# Designing a minibinder against a bacterial restriction endonuclease

The target is a bacterial restriction endonuclease, possibly a single domain of it.

Target sequence: MEAAETFSHRYGQEVVKARALRDEVLASVSSDEIGMARGHASRINEAIRSRLASSGWALDPRVHTGFNLDVNAIKDRVGLTVQTGNVTRAFYDLLKFQVMHLHDRIDAAVLVVPTHGASRALGSNIANFNRVTKELGLFKHIITVPCWVLGIDEEGGGA

Starting binder sequence: SREEALERQIRALEPLTQAFERYDFGDPDNDGQTRDEVRGILRLLRAIRREVERLLREERRRRRR

Predicted structure:
């Protein structure tokens, strides 16, 4: 498992790097023990979550008071979510980050999704990198939070 | 300008919010997760609009000074 593709929306990668978080984010999604196969979604999510917690990320921050909604992690005003579920949930995650950004809770977001190829290996209608980057282009005036998108795949598999 | 960017954001939100408001929940193939996700998306789109409108009012007041 590795970040095989990356995309920077509104300088999201640059903000994450300026917070000195780039390398630990990349490390959190790097593993030679976890493959992109059917039934592996919870293993992927738990491994990334555990590594983020070990690096000092706070888990499950509330999006906003009164919304019973969370993203996966936050550190130094950078929010992060891993989305290996249905394709519509990735757009929901982007809106969560947008609300947090408008309320001055984050300066950038990281969205971790499978590559297109890995999404097909994980299941049907799974969130993927190509769709997220297309949606960011279509909705660039709605999603104004700086966002760094990582497409995860098997090591050596994402080309 | 900041005022123009905020106005543009409100204009972009309108048709998207209307599209989700018209989502057909009468389709018998819709599942409960889909319905809950659409409601959540609508709630967040409306929250974004409210906050952008607040920021726009503040920006307009600031420019009158």
């Amino acid at each position: 498992m590795e970040a095989a593709e990356t995309f920077s929306h509104r300088y999201g990668q640059e903000v994450v790097k300026a917070r000195a978080l780039r390398d630990e984010v990349l490390a959190s999604v790097s593993s030679d023990e976890i493959g992109m196969a059917r039934g592996h979604a919870s293993r992927i999510n738990e491994a990334i979550r555990s590594r983020l917690a070990s690096s000092g990320w706070a888990l499950d921050p509330r999006v906003h008071t009164g919304f019973n909604l969370d993203v996966n992690a936050i550190k130094d005003r950078v929010g992060l979510t891993v989305q290996t579920g249905n394709v519509t949930r990735a757009f929901y995650d982007l809106l969560k980050f947008q609300v947090m950004h408008l309320h001055d809770r984050i300066d950038a977001a990281v969205l971790v999704v499978p590559t297109h190829g890995a999404s097909r290996a994980l299941g049907s209608n799974i969130a993927n990198f190509n769709r997220v980057t297309k949606e960011l282009g279509l909705f660039k005036h709605i999603i104004t939070v700086p966002c760094w998108v990582l497409g995860i795949d098997e090591e050596g598999g994402g080309a | 300008s900041r005022e123009e960017a905020l106005e543009r954001q409100i204009r972009a939100l309108e048709p998207l919010t209307q599209a989700f408001e018209r989502y057909d929940f009468g389709d018998p193939d819709n599942d409960g997760q889909t319905r809950d996700e659409v409601r959540g998306i609508l709630r967040l789109l409306r929250a974004i609009r409210r906050e952008v409108e607040r920021l726009l009012r503040e920006e307009r007041r600031r420019r009158r000074r």

Every structure and outcome here is a computer prediction, and none is a laboratory measurement.

## Helix 2 and the loop before it

Round 1 sets Gly40Asp against the starting sequence, and predicted binding is weaker. Gly40, in the binder's helix 2, only grazes the target's Tyr92. Aspartate rests against that tyrosine and forms a hydrogen bond with it, which looks like progress. But a carboxylate must shed water to enter an interface, and one hydrogen bond may not repay that cost. The starting design remains the parent sequence, the best so far and the base for the next mutation.

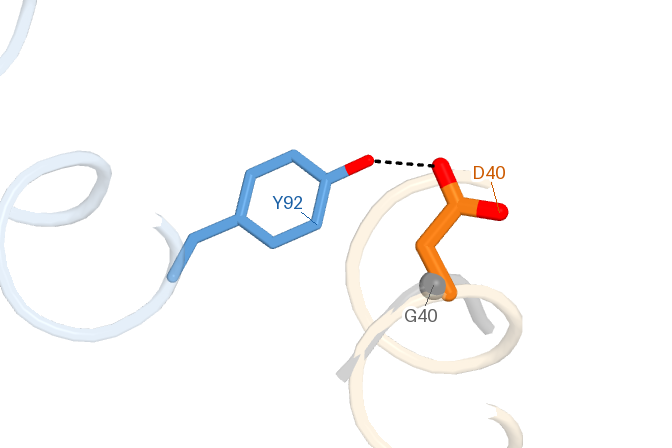
Gly40Asp beside the target's Tyr92, with the old residue in gray, the new side chain in orange and the target residue in blue. Here and below, any dashes link polar atoms that lie close in one sampled model; the discussion ignores those that don't recur across predictions.

In round 2, the prediction for Asp29Pro is a gain in binding. Position 29 lies in the loop between the binder's helices, and neither residue makes a lasting contact with the target. Proline restricts the backbone, so it may steady the loop and help position the helices, although the contacts offer no evidence for this. Pro29 joins the parent sequence.

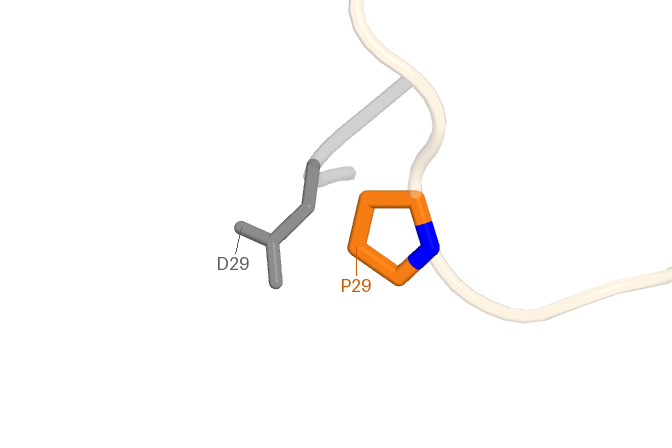
Asp29Pro in the binder's loop, with no target residue close enough to be drawn.

Round 3 brings Ile48Val, and predicted affinity decreases sharply. Ile48 reaches from helix 2 to the target's Leu95, Gln98, Val99 and Leu102, a largely hydrophobic helical surface. Valine keeps Gln98 and Leu102 but loses Leu95 and Val99. It is just one carbon smaller and similarly branched, so the likely lesson is that this site needs to be filled as well as matched in chemistry. The parent sequence keeps Ile48.

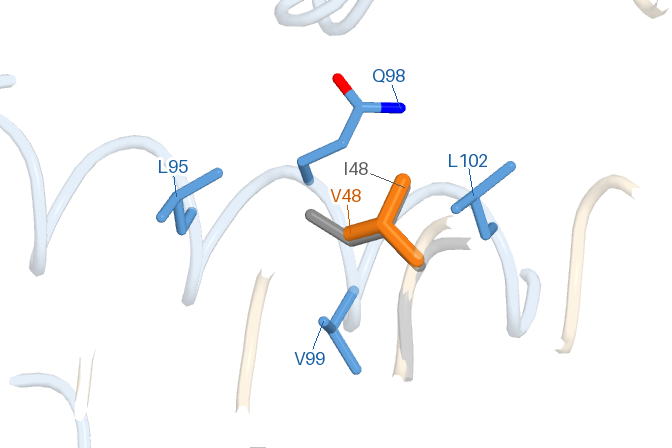
Ile48Val among the target's Leu95, Gln98, Val99 and Leu102.

## Helix 1 and the ends of the binder

With Ala12Glu introduced in round 4, predicted affinity holds roughly steady. Ala12, in helix 1, lies against the target's Ile142. The longer glutamate keeps that contact and also reaches the target's His141, while the binder's Gln9 loses its hydrogen bond to the backbone of Ile142. The gain and the loss may offset each other. A tie does not replace the parent sequence, so Ala12 stays.

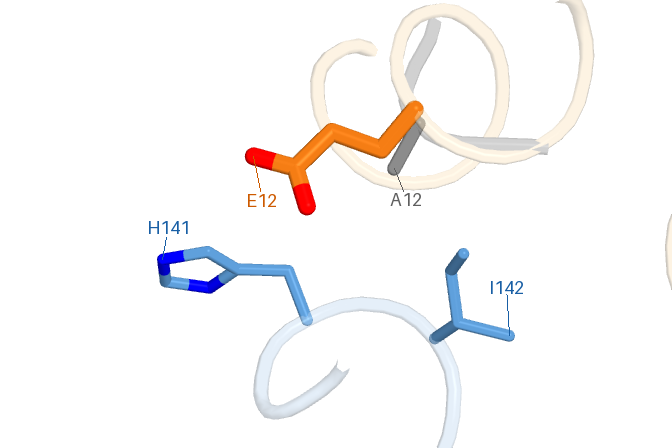
Ala12Glu next to the target's His141 and Ile142.

Round 5 alters the binder by Arg63Asn, and its modelled grip stays about as it was. Position 63 sits in the arginine-rich end of helix 2, where neither side chain has a regular partner on the target. Removing one positive charge this far from the interface appears to matter little, and the mutation is not kept.

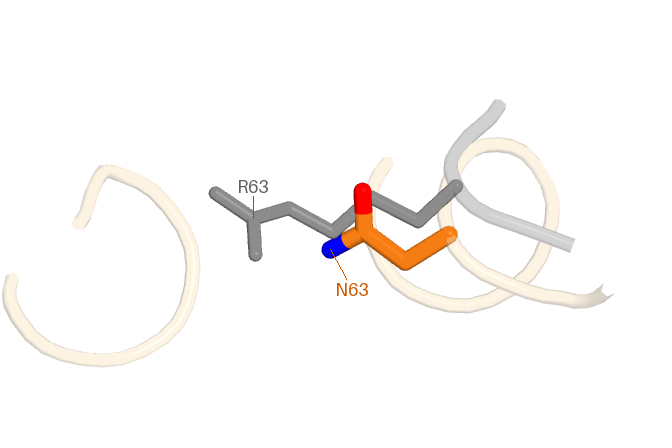
Arg63Asn near the end of helix 2, with no target residue within drawing range.

Round 6 compares Leu6Tyr with the parent sequence, and predicted binding is stronger. Position 6 is early in helix 1, and neither leucine nor tyrosine touches the target consistently. The aromatic ring might change how the binder packs against itself, but the interface contacts leave this improvement unexplained. Tyr6 is carried forward with Pro29.

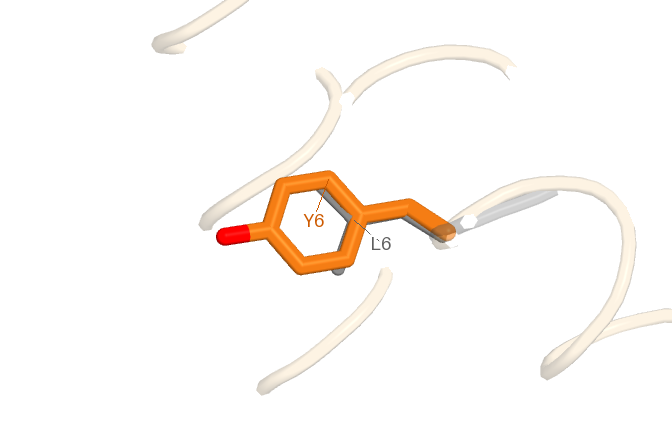
Leu6Tyr in helix 1, with no target residue near enough to appear.

## Facing the target's aromatic residues

Round 7 tries Gly40Asp on the updated parent sequence, and the prediction is a loss of binding. As before, aspartate turns a glancing contact with the target's Tyr92 into packing and a hydrogen bond. This time the binder's Phe20 also loses its contact with the target's Phe91. Round 1 fared worse without that side effect, so the aspartate itself is the more likely problem. Gly40 stays.

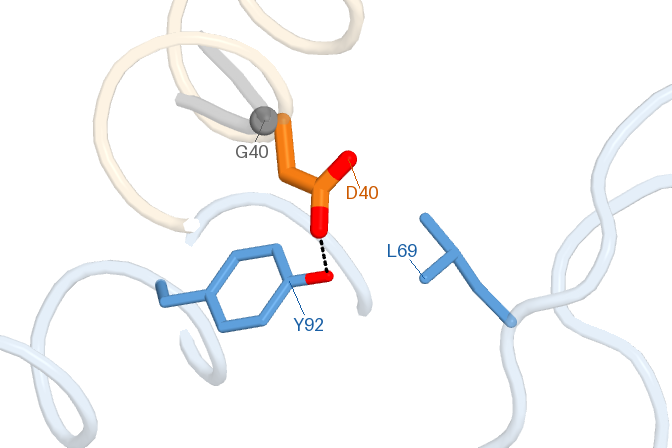
Gly40Asp with the target's Leu69 and Tyr92.

In round 8, the Leu16Phe variant's predicted affinity decreases. Leu16 extends from helix 1 into a hydrophobic cluster formed by the target's Phe91, Phe139 and Ile142. Phenylalanine retains Phe139 and Ile142 but loses Phe91. Adding an aromatic ring beside two others can seem attractive, yet a broad, flat ring probably cannot settle where the smaller, branched leucine does. The parent sequence keeps Leu16.

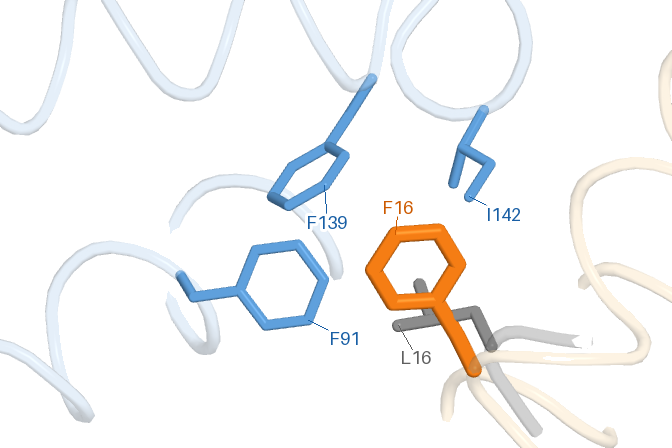
Leu16Phe among the target's Phe91, Phe139 and Ile142.

## Along helix 2

With Val52Ala introduced in round 9, predicted affinity rises. Val52 rests on the target's Leu102, whereas alanine has no persistent target contact. Two contacts appear elsewhere: the binder's Leu55 now meets Leu102, and its Gln9 packs against the target's His141. The smaller side chain may let the binder settle a little differently, and alanine also favors a helix more than valine does. Judging position 52 by its own contacts would miss both possibilities. Ala52 joins Tyr6 and Pro29 in the parent sequence.

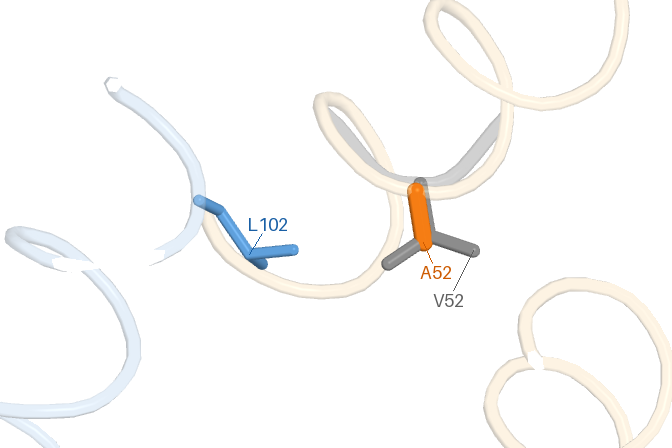
Val52Ala near the target's Leu102.

Round 10 alters this new parent sequence by Gly40Asp, and its modelled grip loosens. Aspartate again packs on the target's Tyr92 and hydrogen-bonds to it, while the binder's Arg43 loses its hydrogen bond to the backbone of the target's Gly66. The side effects differ among the three backgrounds, but the outcome is the same. That consistency suggests that the space beside Tyr92 suits glycine better than a charged side chain, and the mutation is dropped.

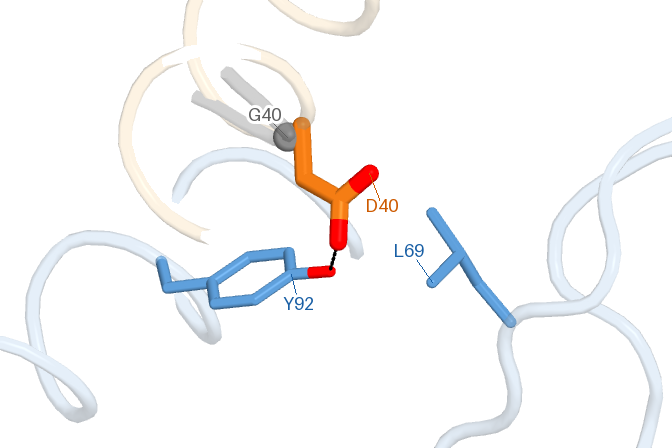
Gly40Asp near the target's Tyr92 and Leu69.

Round 11 sets Glu51Ile against the parent sequence, and predicted binding is about equivalent. Glu51 lies against the target's Leu102 and His103, and isoleucine touches the same pair. Replacing a charge with a hydrophobic group brings no net benefit here. The hydrogen bond from the binder's Arg43 to the target's Gly66 also disappears, which suggests that this bond is not essential on its own. Glu51 stays.

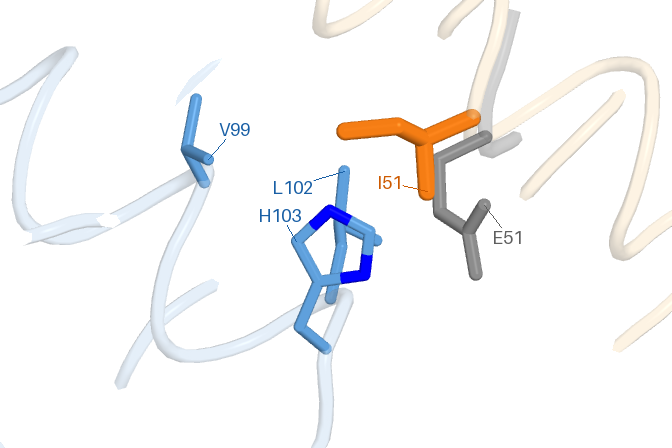
Glu51Ile beside the target's Val99, Leu102 and His103.

In round 12, the prediction for Glu51Ala is essentially no change in binding. Alanine still touches the target's Leu102 but no longer reaches His103. With charged, bulky hydrophobic and small side chains all performing alike, position 51 seems to be a tolerant edge of the interface, where touching the target contributes little. The parent sequence is unchanged.

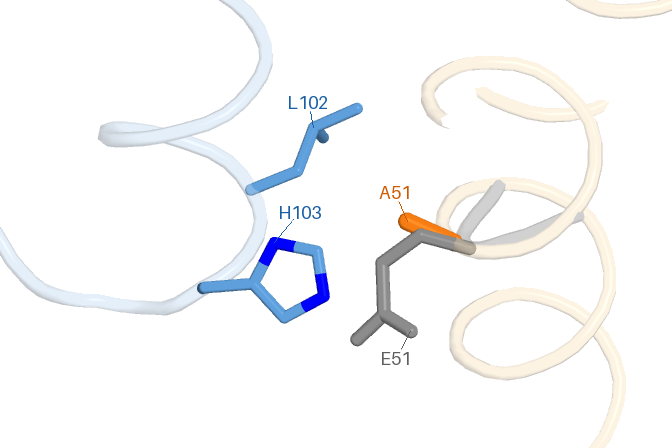
Glu51Ala beside the target's Leu102 and His103.

Round 13 brings Ile48Asp, and predicted affinity decreases steeply. Isoleucine covers the target's Leu95, Gln98, Val99 and Leu102, but the aspartate variant cannot be placed on the target with confidence, so it has no reliable contacts to compare. Aspartate is shorter and would put a charge against mostly nonpolar side chains. Together with Ile48Val, this points to a need for both reach and hydrophobicity. Ile48 is retained.

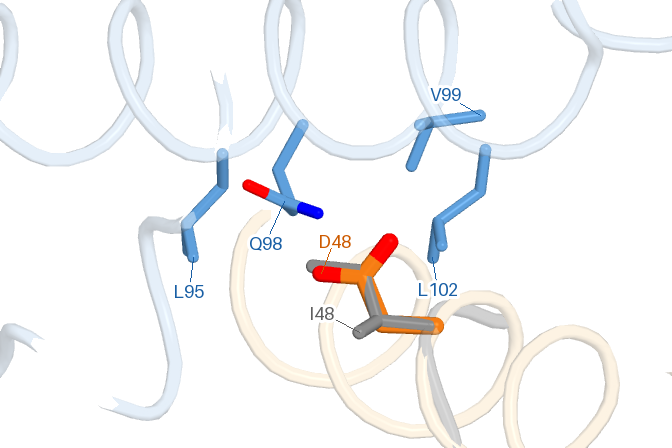
Ile48Asp, with the variant laid onto the parent sequence's pose, beside the target's Leu95, Gln98, Val99 and Leu102.

With Gln33Asp introduced in round 14, predicted affinity is nearly unchanged. Gln33, at the start of helix 2, just brushes the target's Arg89. An aspartate might be expected to pair with that positive charge, but it forms no stable contact with the target. Its short side chain may not reach, and Arg89 already has a salt-bridge partner in the binder's Glu37. Gln33 stays.

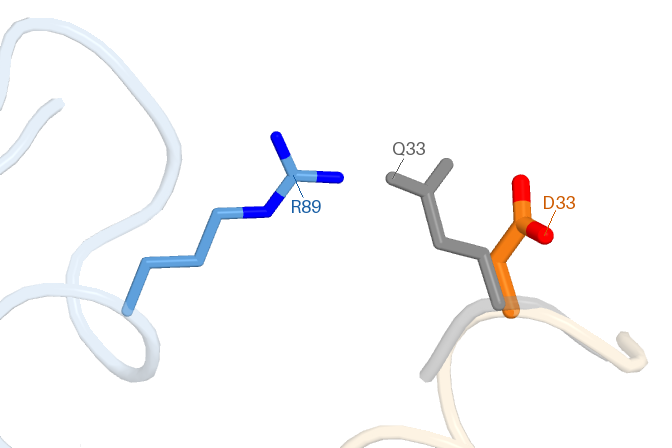
Gln33Asp near the target's Arg89.

## Helix 1 beside the target's His141 and Ile142

Round 15 alters the current parent sequence by Leu16Phe, and its modelled grip loosens. The contacts change just as in round 8: leucine touches the target's Phe91, Phe139 and Ile142, while phenylalanine misses Phe91. Having Ala52 in the binder does not rescue the mutation, which supports the idea of a local mismatch in shape. Leu16 stays.

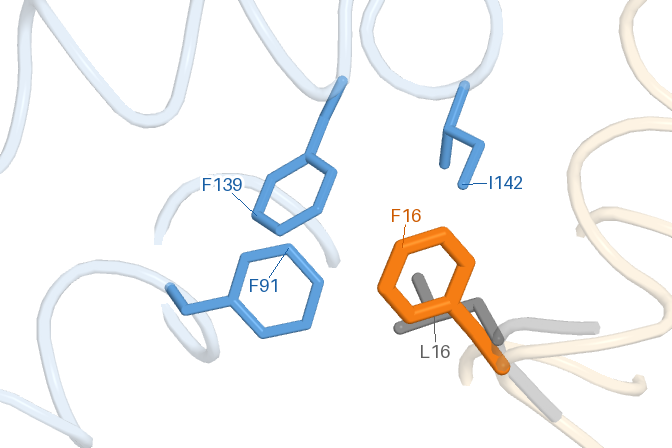
Leu16Phe facing the target's Phe91, Phe139 and Ile142.

Round 16 compares Gln9Lys with the parent sequence, and predicted binding is much weaker. Gln9 packs against the target's His141 and hydrogen-bonds to the backbone of Ile142. In the variant, the binder adopts a different pose, with Lys9 touching and hydrogen-bonding to the target's His103 instead. Glutamine's neutral amide can both donate and accept hydrogen bonds, whereas lysine is longer, charged and only a donor. Round 4 lost the Ile142 hydrogen bond without a net penalty, so the damage here probably extends beyond that bond to a poor fit of lysine in the original pose. Gln9 is retained.

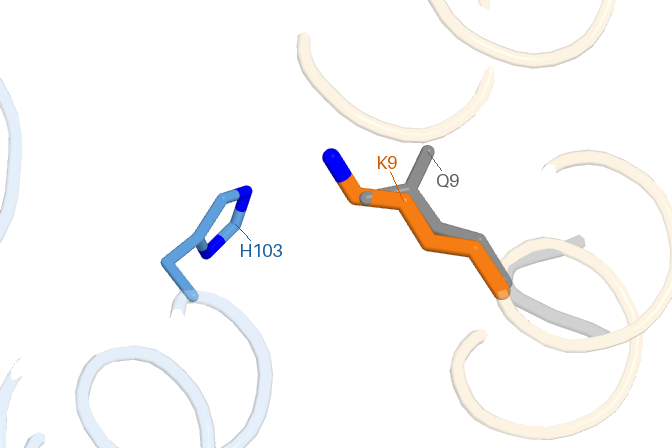
Gln9Lys with the target's His103, with the old binder laid onto the new pose.

In round 17, the prediction for Arg8Leu is no appreciable change in binding. Arg8 lies against the target's His141, and leucine does the same. Both offer a stretch of hydrocarbon, so this contact apparently does not depend on arginine's charge. The parent sequence keeps Arg8.

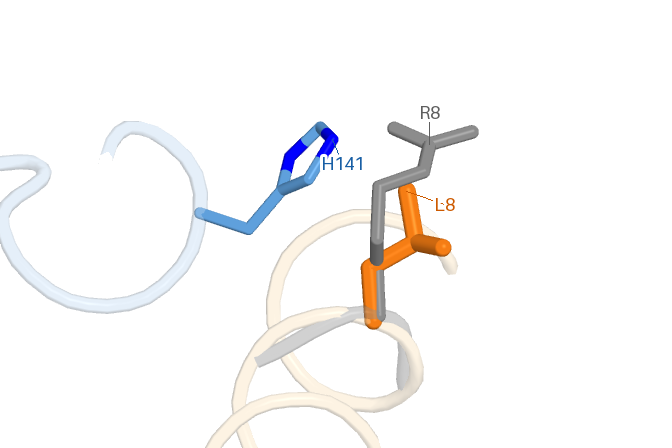
Arg8Leu against the target's His141.

## The whole interface

The best design carries Leu6Tyr + Asp29Pro + Val52Ala. It is predicted to bind far better than the starting design, and its interface is modelled with confidence.

Final binder sequence: SREEAYERQIRALEPLTQAFERYDFGDPPNDGQTRDEVRGILRLLRAIRREAERLLREERRRRRR

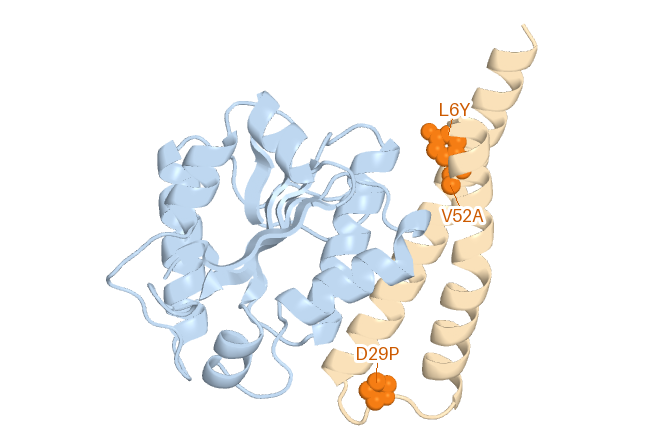
The final complex, with the target in pale blue, the binder in pale orange and the side chains that differ from the start as orange spheres.

The predictions favor a binder that covers two adjoining hydrophobic areas of the target. On the binder's helix 2, position 48 needs a nonpolar side chain with isoleucine's reach to span the target's Leu95, Gln98, Val99 and Leu102. On helix 1, position 16 is better served by leucine than phenylalanine against the target's Phe91, Phe139 and Ile142. Nearby, position 9 favors glutamine, which meets the target's His141 and the backbone of Ile142.

Other binder residues support these anchors, although their preferences are untested. Leu44 contacts the target's Phe67, Leu69, Tyr92, Leu95, Lys96 and Val99, while Leu13, Phe20, Ile41, Leu45, Ala47 and Leu55 extend the nonpolar surface. Glu37 pairs with the target's Arg89, and Arg43 hydrogen-bonds to the backbone of the target's Gly66.

The predictions also favor small residues at binder positions 40 and 52, glycine and alanine respectively, along with Tyr6 and Pro29, whose benefit seems indirect. Positions 8, 12, 33, 51 and 63 tolerate the substitutions tried. The changes to avoid are a shorter or charged side chain at 48, lysine at 9, phenylalanine at 16, and aspartate at 40, even though it offers a hydrogen bond to the target's Tyr92.